The target is a DUF721 domain-containing protein from the candidate phyla of Bacteria.

Target sequence: MNEPVHISLILKKVMEQVEKKLVENSITEDINWEKIVGEDLAKGSKVVGKKGKKLIVKVADTCYMFELNRMKNIIIDKVNLKSKIQISDIKIIVSLEEF

Starting nanobody, numbered sequentially along the chain: QVQLVESGGGLVQPGGSLRLSCAASGSIFRYALRGWYRQAPGKQRELVAHISSRGFTFYADSVKGRFTISRDNAKNTVYLQMNSLKPEDTAVYYCNEKRAEQVSPGVYYGFSGASWGQGTQVTVSS

Backbone model:
Amino acid sequence: MNEPVHISLILKKVMEQVEKKLVENSITEDINWEKIVGEDLAKGSKVVGKKGKKLIVKVADTCYMFELNRMKNIIIDKVNLKSKIQISDIKIIVSLEEF
Amino acid sequence: QVQLVESGGGLVQPGGSLRLSCAASGSIFRYALRGWYRQAPGKQRELVAHISSRGFTFYADSVKGRFTISRDNAKNTVYLQMNSLKPEDTAVYYCNEKRAEQVSPGVYYGFSGASWGQGTQVTVSS
């Protein structure tokens, strides 16, 4: 069987590419994530990128994924109101390696 | 597959307390989201509280300060301590487990489904 470590390294590189795109996008605009989702949710989540009109958010575990999904439309409205970035969706990814 | 068994329901007077338990057996998933929902007659099932594998908790506004969710990982059991019970807390209480869908090793997106217990009745009445 293939070892999980090899696949994990590929995924790590993908996540690094996503974070680079967030840095590039934030050169023009900043998202104050904590002000959008509140302190409790921000301690277990962060924006890591944007692909087209989709914001990419990494979360620490499934509790954060569930809560952010429940609030998805509210978060979209707040991002569109409080920033120059315009989004239509949020993709929420649980990643075990960064939290 | 996981099997969930609730216990601890019953009849209690307003202001009383109950502790619900939800024991999990079978296939245990490390990153499962465990929670309690309730359904009163004629109403939709609603979230009461949930707890992550890392101990992060969320509560419905209607129960904040009165209910506490906790877990005992050694027993694979999640608890709901219900204090200061009100008649509007009367419902069938269900525990559940939601499992994240793995899209790549170490990366999860969405939930692949939920497992539910059979429910336990809580009745708060004079």

All structures and binding outcomes described here were computed, not measured.

## Trial 1: Phe58

Changing the binder's Phe58 to Leu, in CDR2, left predicted binding unchanged, and Phe stayed. The ring had rested against the target's Leu41, Cys63 and Glu67, whereas Leu only grazed Glu67. The binder's His50 also lost its contact with Cys63 and its hydrogen bond to Glu67. A new contact between binder Val107 and target Ile93 may have offset these losses.

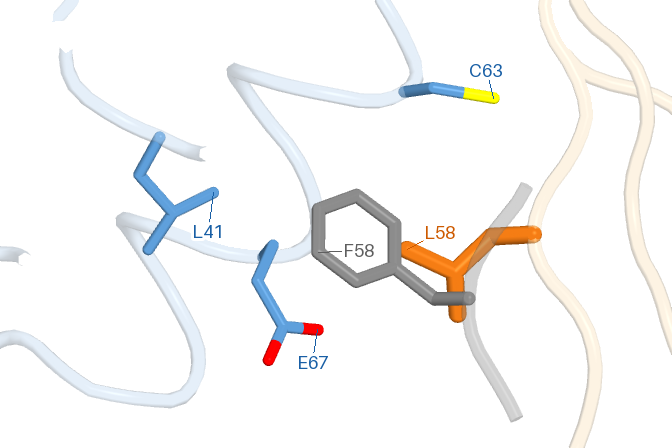
Phe58 to Leu beside target Leu41, Cys63 and Glu67, with the old side chain gray, the new one orange and the target's residues blue. Here and below, any dashes link polar atoms that lie close in one sampled model; a bond that most other predictions lack is treated as absent in the text.

## Trial 2: Leu33

Leu33 to Gln, in the binder's CDR1, was predicted to diminish binding and was dropped. Leu had lain against Thr62, Cys63 and Phe66 on a target helix. The Gln variant could not be placed reliably, so there were no new contacts to inspect. Presumably the amide did not make up for the lost hydrophobic packing in this setting.

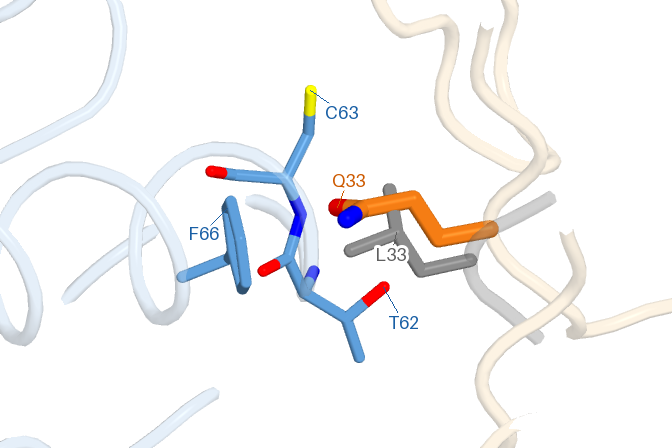
Leu33 to Gln, with target Thr62, Cys63 and Phe66.

## Trial 3: Phe56

With Phe56 to Leu in CDR2, computed binding held level, so the starting nanobody remained the best design so far. Leu leaned on the target's Cys63 and Tyr64 just as Phe had, which suggests that this patch did not require an aromatic partner.

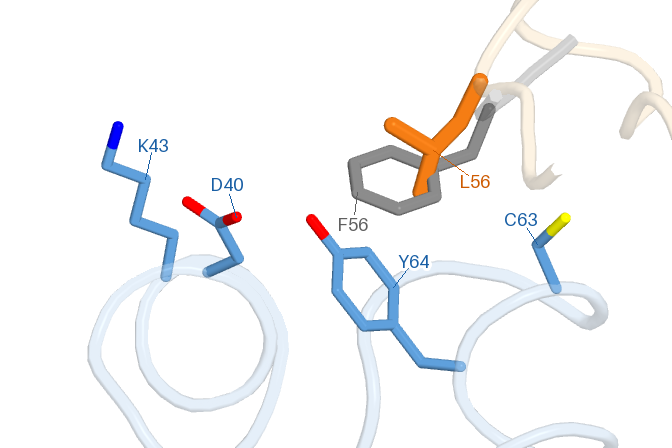
Phe56 to Leu near target Asp40, Lys43, Cys63 and Tyr64.

## Trial 4: Ser52

The CDR2 substitution Ser52 to Ile brought a predicted loss and was set aside. The serine had formed a hydrogen bond with the target's Asp61 while sitting close against Cys63. Ile has no hydroxyl to offer the carboxylate and needs more room. Either could have mattered, but the variant's placement was too uncertain to distinguish them.

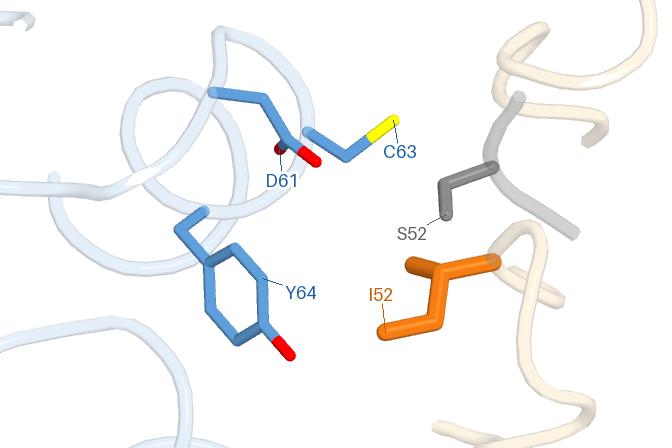
Ser52 to Ile, with target Asp61, Cys63 and Tyr64.

## Trial 5: Arg54 and Tyr108

Arg54 to Lys in CDR2 was combined with Tyr108 to Arg in CDR3. Predicted binding was reduced, and neither was kept. Arg54 had donated a hydrogen bond to the backbone of target Ala60. Tyr108 had made a backbone-to-backbone hydrogen bond with Val94, on a target strand, and lain against Val94 and Leu96. A charged side chain may suit those hydrophobic neighbours poorly, but the variant had no dependable binding mode and the two effects could not be separated.

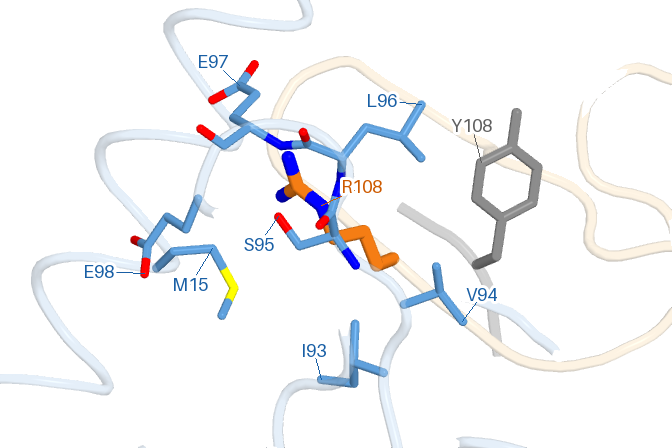
Tyr108 to Arg, with the variant laid onto the earlier design's pose, near target residues including Ile93, Val94, Ser95 and Leu96.

## Trial 6: Pro105

Pro105 to Ile, in CDR3, made no appreciable difference to predicted binding and was not adopted. Neither side chain touched the target consistently, and the loop appeared to tolerate losing proline's backbone constraint.

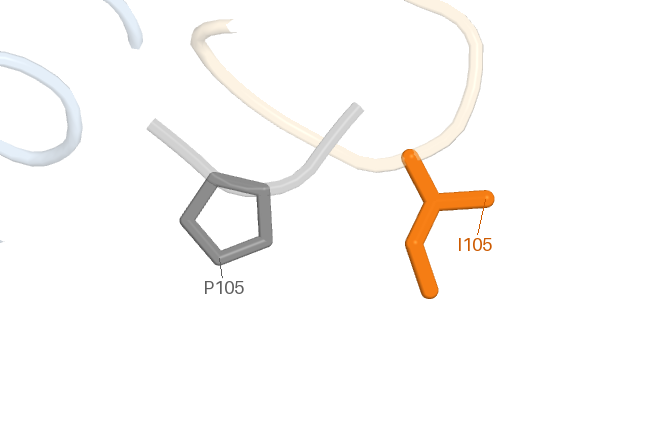
Pro105 to Ile, with the old binder laid onto the new pose and no target residue close enough to be drawn.

## Trial 7: Phe58 and Tyr108

When Phe58 to His in CDR2 was paired with Tyr108 to Asn in CDR3, the modelled interface deteriorated, and both were discarded. Each put a smaller, more polar side chain where a large ring had covered the target: Phe58 over Leu41, Cys63 and Glu67, and Tyr108 over Val94 and Leu96. Lost hydrophobic burial is a plausible cause, though the complex was poorly defined and neither substitution could be singled out.

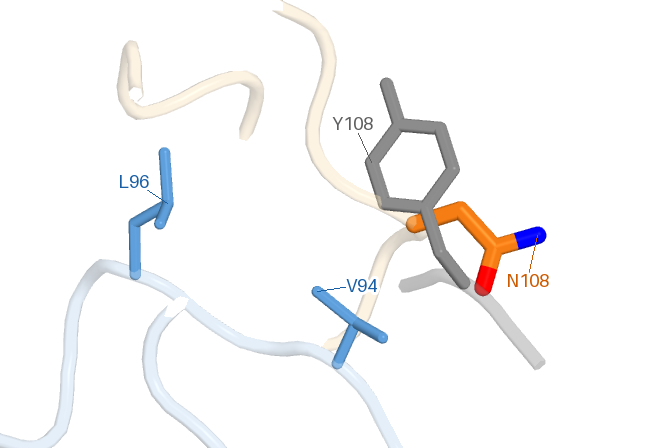
Tyr108 to Asn beside target Val94 and Leu96.

## Trial 8: Tyr31 and Phe56

Tyr31 to Ile in CDR1, together with Phe56 to Val in CDR2, improved predicted binding, and this variant became the best design so far. Ile31 kept the contact with target Leu96. Val56 retained the target's Cys63 and Tyr64 and now met Asp61 as well.

Elsewhere, the backbone of binder Ala32 gained a hydrogen bond to target Thr62, and binder Tyr109 settled against Ile93, while the side chain of binder Tyr108 slipped off Val94. Trimming two bulky rings may have let the loops seat differently, but the credit belongs to the pair.

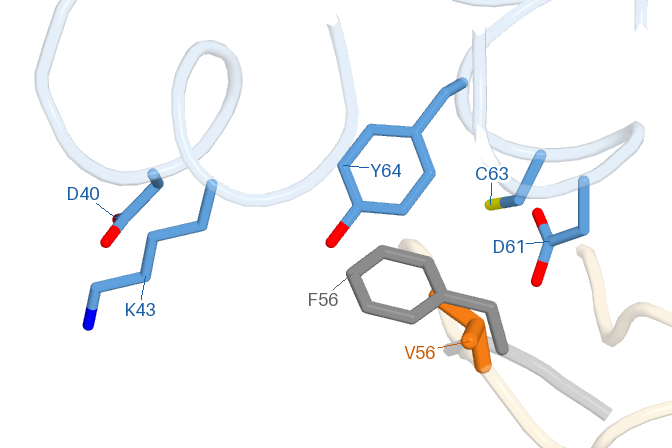
Phe56 to Val near target Asp40, Lys43, Asp61, Cys63 and Tyr64.

## Trial 9: Tyr108

Predicted binding was unchanged by Tyr108 to Phe in CDR3, and Tyr was retained. Phe preserved both the main-chain hydrogen bond with target Val94 and the contact with Leu96. The hydroxyl therefore seemed dispensable, with the backbone and the ring doing the work.

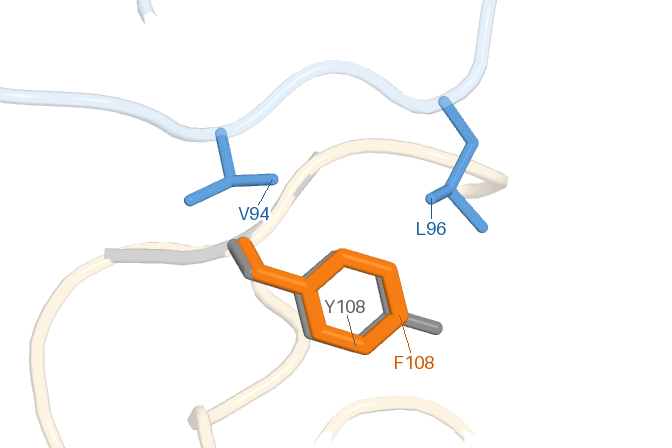
Tyr108 to Phe, with target Val94 and Leu96.

## Trial 10: Tyr109

Tyr109 to Glu, also in CDR3, gave neither a predicted gain nor a loss and was not carried forward. Tyr had contacted the target's Ile7, Leu11, Lys91 and Ile93 and formed a hydrogen bond with Lys91. Glu gave up the hydrophobic partners but stayed against Lys91 and made a salt bridge with it. The charge pair apparently compensated for the lost packing.

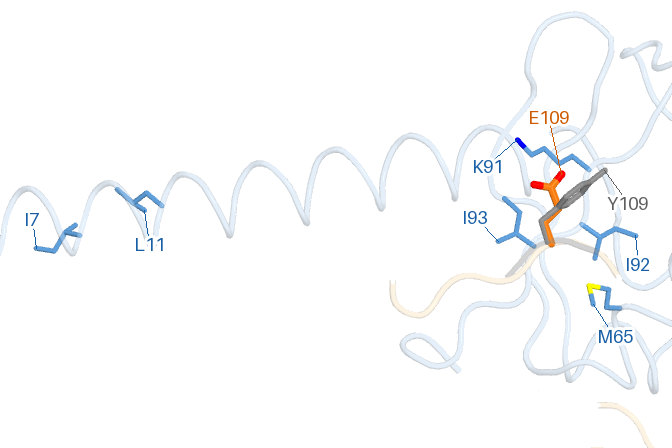
Tyr109 to Glu among target residues including Ile7, Leu11, Lys91 and Ile93.

## Trial 11: Lys98

After Lys98 to Trp in CDR3, computed binding stayed where it was, and so did the best design so far. Both side chains lay against the target's Phe66. The large indole found no additional partner, so extra aromatic surface seemed to offer little here.

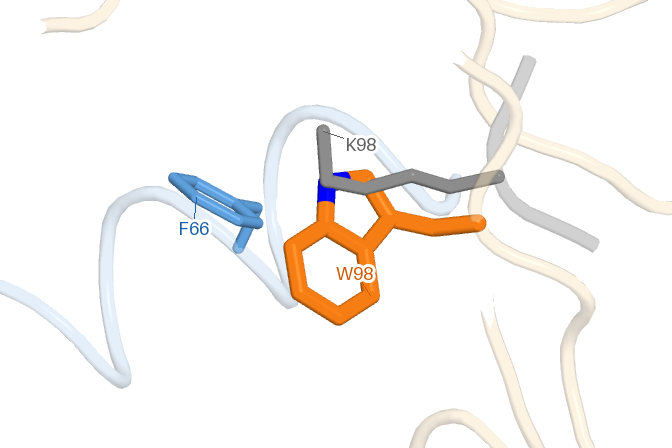
Lys98 to Trp beside target Phe66.

## Trial 12: Val56 and Phe111

Val56 to Ile in CDR2 and Phe111 to Tyr in CDR3 together sent computed binding down, and neither was kept. Val56 had touched the target's Asp61, Cys63 and Tyr64, and Phe111 had nestled against Thr62, Met65 and Phe66. No trustworthy arrangement emerged for the variant. Since position 56 had already accommodated Leu and Phe, a hydroxyl pushed into the largely nonpolar site around Phe111 is the more tempting explanation, but it was not tested alone.

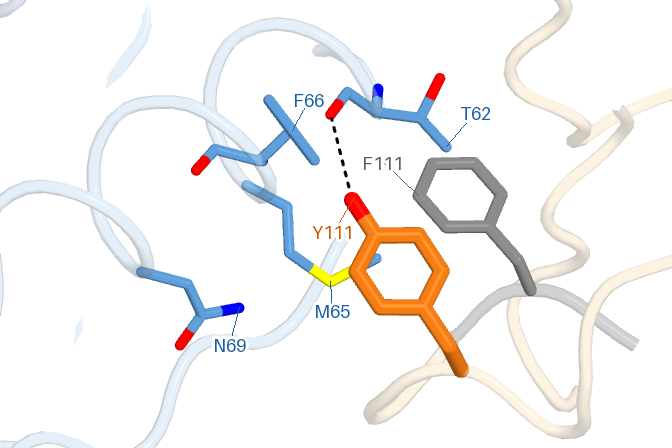
Phe111 to Tyr, with target Thr62, Met65, Phe66 and Asn69.

## Trial 13: Leu33 and Gly110

Combining Leu33 to Ile in CDR1 with Gly110 to Glu in CDR3 produced a predicted loss, so both were left behind. Leu33 had fitted against the target's Thr62, Cys63 and Phe66, while Gly110 only brushed Met65 and Ile92. Ile branches closer to the backbone than Leu, and Glu adds bulk and charge where there had been no side chain. Either might have disturbed the fit, and the uncertain model could not say which.

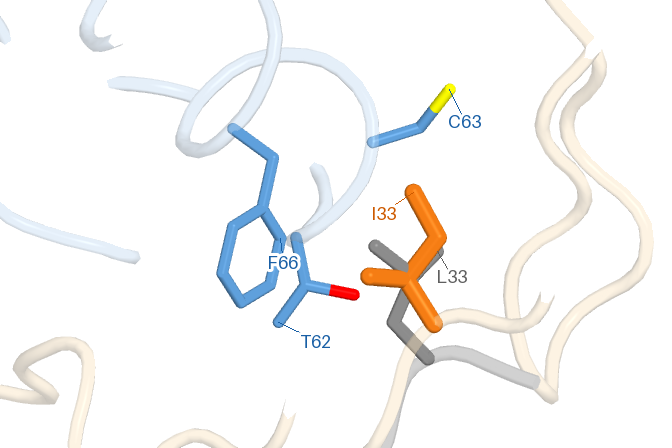
Leu33 to Ile near target Thr62, Cys63 and Phe66.

## Trial 14: Arg54

Arg54 to Lys, this time alone, left predicted binding unchanged, and Arg stayed in CDR2. In the best design so far, Arg only skimmed the target's Ala60, Asp61 and Leu96. Lys formed a hydrogen bond to the Ala60 backbone, to no evident benefit. This points to Tyr108 to Arg as the likelier cause of the loss in trial 5, although the surrounding sequence had since changed.

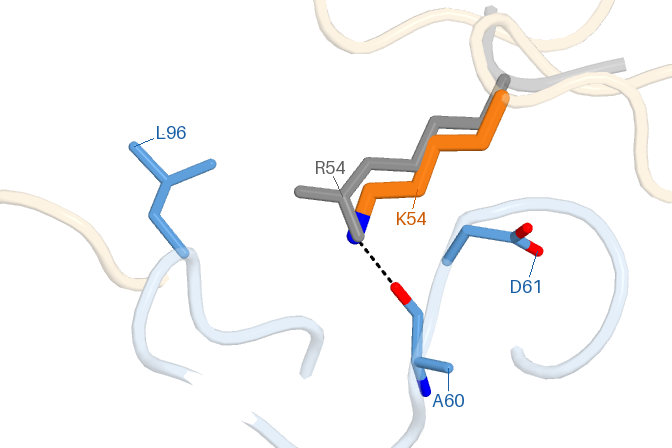
Arg54 to Lys, with target Ala60, Asp61 and Leu96.

## Trial 15: Val107

The modelled interface was no better or worse for Val107 to Thr in CDR3, which was not taken up. Val had rested on the target's Met15, whereas Thr made only glancing contact with Ile93 and Val94. Binder Tyr108 regained its packing against Val94 as binder Tyr109 lost Ile93, so the loop seems to have traded contacts of similar worth.

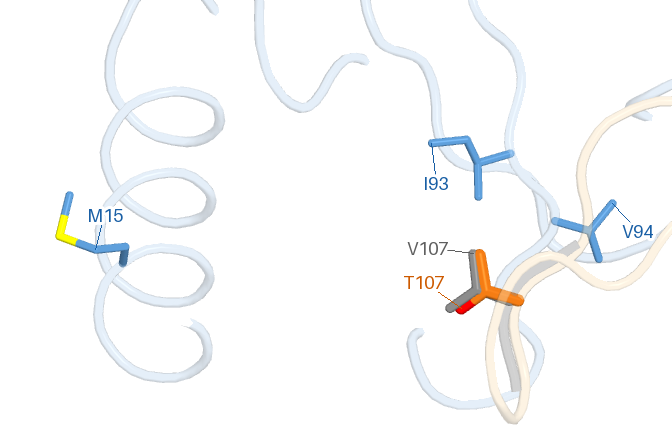
Val107 to Thr near target Met15, Ile93 and Val94.

## Trial 16: Tyr109

Tyr109 to Leu in CDR3 reduced predicted binding and was dropped. Leu still reached the target's Leu11 and Ile93, but lost Ile7 and all interaction with Lys91, including the hydrogen bond. Binder Tyr108 recovered its packing against Val94, evidently not enough to compensate. Glu had kept Lys91 without the hydrophobic contacts and held level, so engaging this lysine appears to be the more valuable job at position 109.

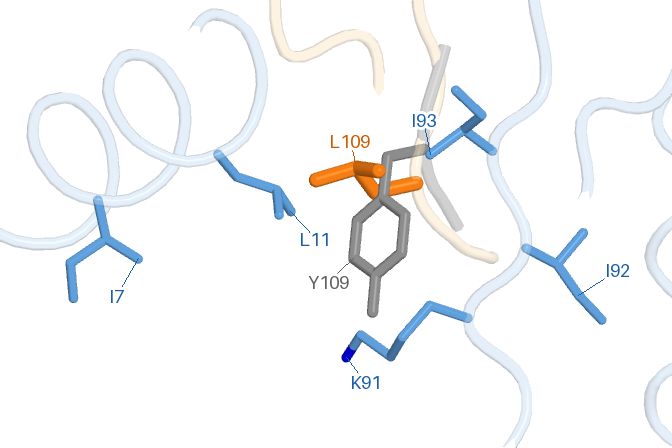
Tyr109 to Leu beside target Ile7, Leu11, Lys91, Ile92 and Ile93.

## Trial 17: Leu33

Leu33 to Glu in CDR1 was predicted to boost binding and joined Ile31 and Val56 in the best design so far. Like Leu, Glu lay against the target's Cys63 and Phe66, but it added hydrogen bonds to Thr62 and the Cys63 backbone. These residues sit at the start of a helix, where exposed backbone amides welcome a carboxylate. That may have outweighed the unfavorable approach to the target's like-charged Asp61. It could also explain why neutral Gln did not help, though Gln was tried in the starting sequence.

Binder Leu47, in the framework, picked up contacts with target Phe66 and Arg70, and binder Tyr108 with Val94. The hydrogen bond from binder Ala32 to Thr62 disappeared, as did the contact of binder Tyr109 with Ile93.

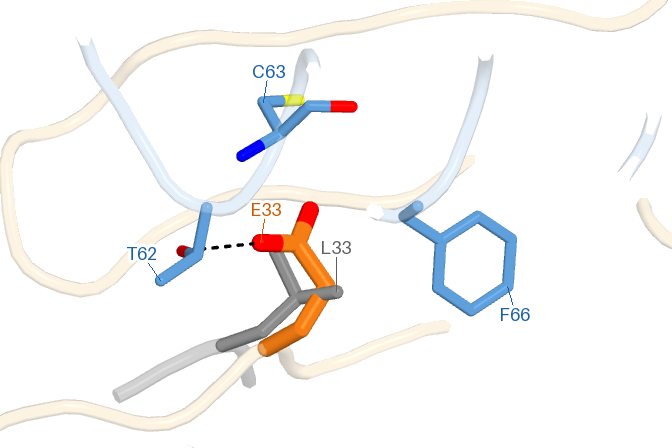
Leu33 to Glu, with target Thr62, Cys63 and Phe66.

## Trial 18: Val56

Computed binding went up with Val56 to Arg in CDR2, and the substitution was carried forward. Arg kept Val's contacts with the target's Asp61, Cys63 and Tyr64 and added a salt bridge to Asp61. Its long aliphatic stem could evidently supply the packing while its tip paired with the acid. The close approach of binder Glu33 to Asp61 also vanished, which may have contributed. Binder Arg54 came to rest against Asp61 and was left without a hydrogen bond to the Ala60 backbone.

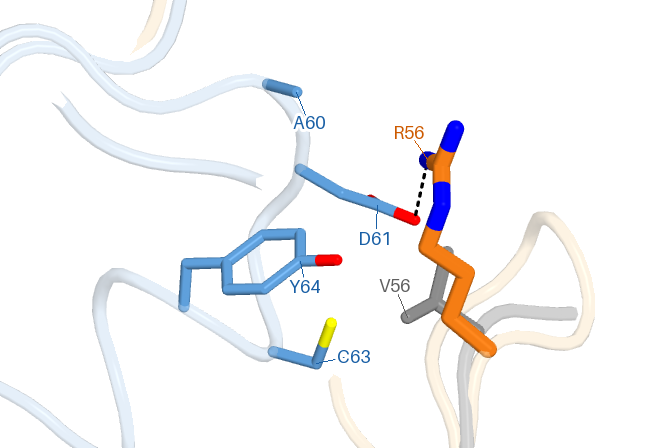
Val56 to Arg near target Ala60, Asp61, Cys63 and Tyr64.

## Trial 19: Lys98

With Lys98 to Glu in CDR3, the modelled interface improved, and Glu was kept. Lys had lain against the target's Phe66, which Glu scarcely reached, and no new interaction appeared. The contacts do not explain the gain. Since Trp had made no difference, an effect of charge or loop conformation seems more likely than one of packing.

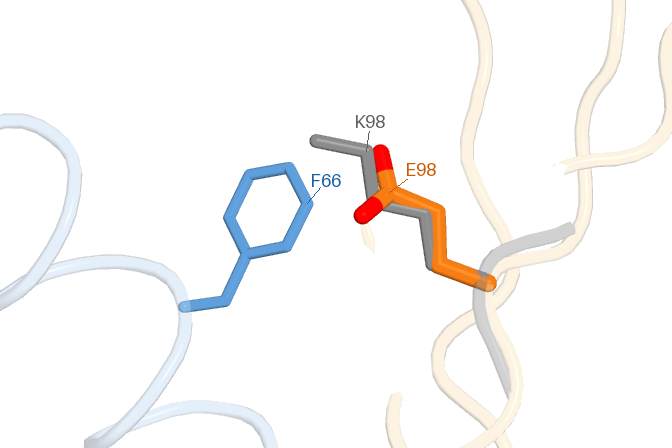
Lys98 to Glu beside target Phe66.

## The final design

The best design overall carried Tyr31 to Ile, Leu33 to Glu, Phe56 to Arg (by way of Val) and Lys98 to Glu. Its predicted binding was far better than that of the starting nanobody, although the modelled interface was only moderately certain.

Final sequence: QVQLVESGGGLVQPGGSLRLSCAASGSIFRIAERGWYRQAPGKQRELVAHISSRGRTFYADSVKGRFTISRDNAKNTVYLQMNSLKPEDTAVYYCNEERAEQVSPGVYYGFSGASWGQGTQVTVSS

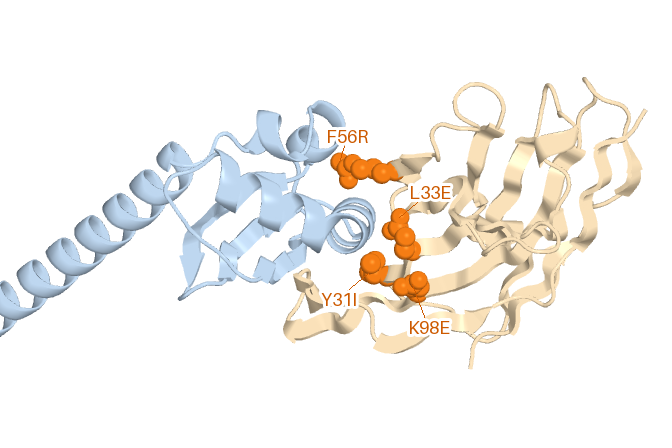
The whole final complex, with the target pale blue, the binder pale orange and the side chains that differ from the start as orange spheres.

## What this target wants

The predictions favor a binder that covers the target's helical face from Thr62 to Arg70 and meets its polar groups precisely. At the start of that helix, they favor Glu at binder position 33 to bond with Thr62 and the Cys63 backbone. The adjacent target Asp61 is best served by Arg at binder position 56 and a small hydrogen-bonding side chain such as Ser at 52. The binder's Leu47, His50, Phe58 and Phe111 supplied much of the remaining cover, with His50 also bonding to target Glu67, although position 58 tolerated Leu. Glu is favored at binder position 98, for reasons that remain unclear.

Along the target's strand, the predictions favor backbone hydrogen bonds from binder Tyr108 to Val94 and from binder Gly106 to Leu96 just beyond it. Target Leu96 suits hydrophobic company, provided here by Ile31 and an aromatic ring at 108. Binder position 109 needs a polar group that can reach target Lys91, as Tyr or Glu did. Positions 54, 105 and 107 were indifferent to the single substitutions tried.

The clearest things to avoid are Ile at 52, Leu at 109 and, at least in the starting sequence, Gln at 33. Arg or Asn at 108, His at 58, Tyr at 111, Glu at 110 and Ile at 33 or 56 deserve caution, but their predicted losses came only in pairs.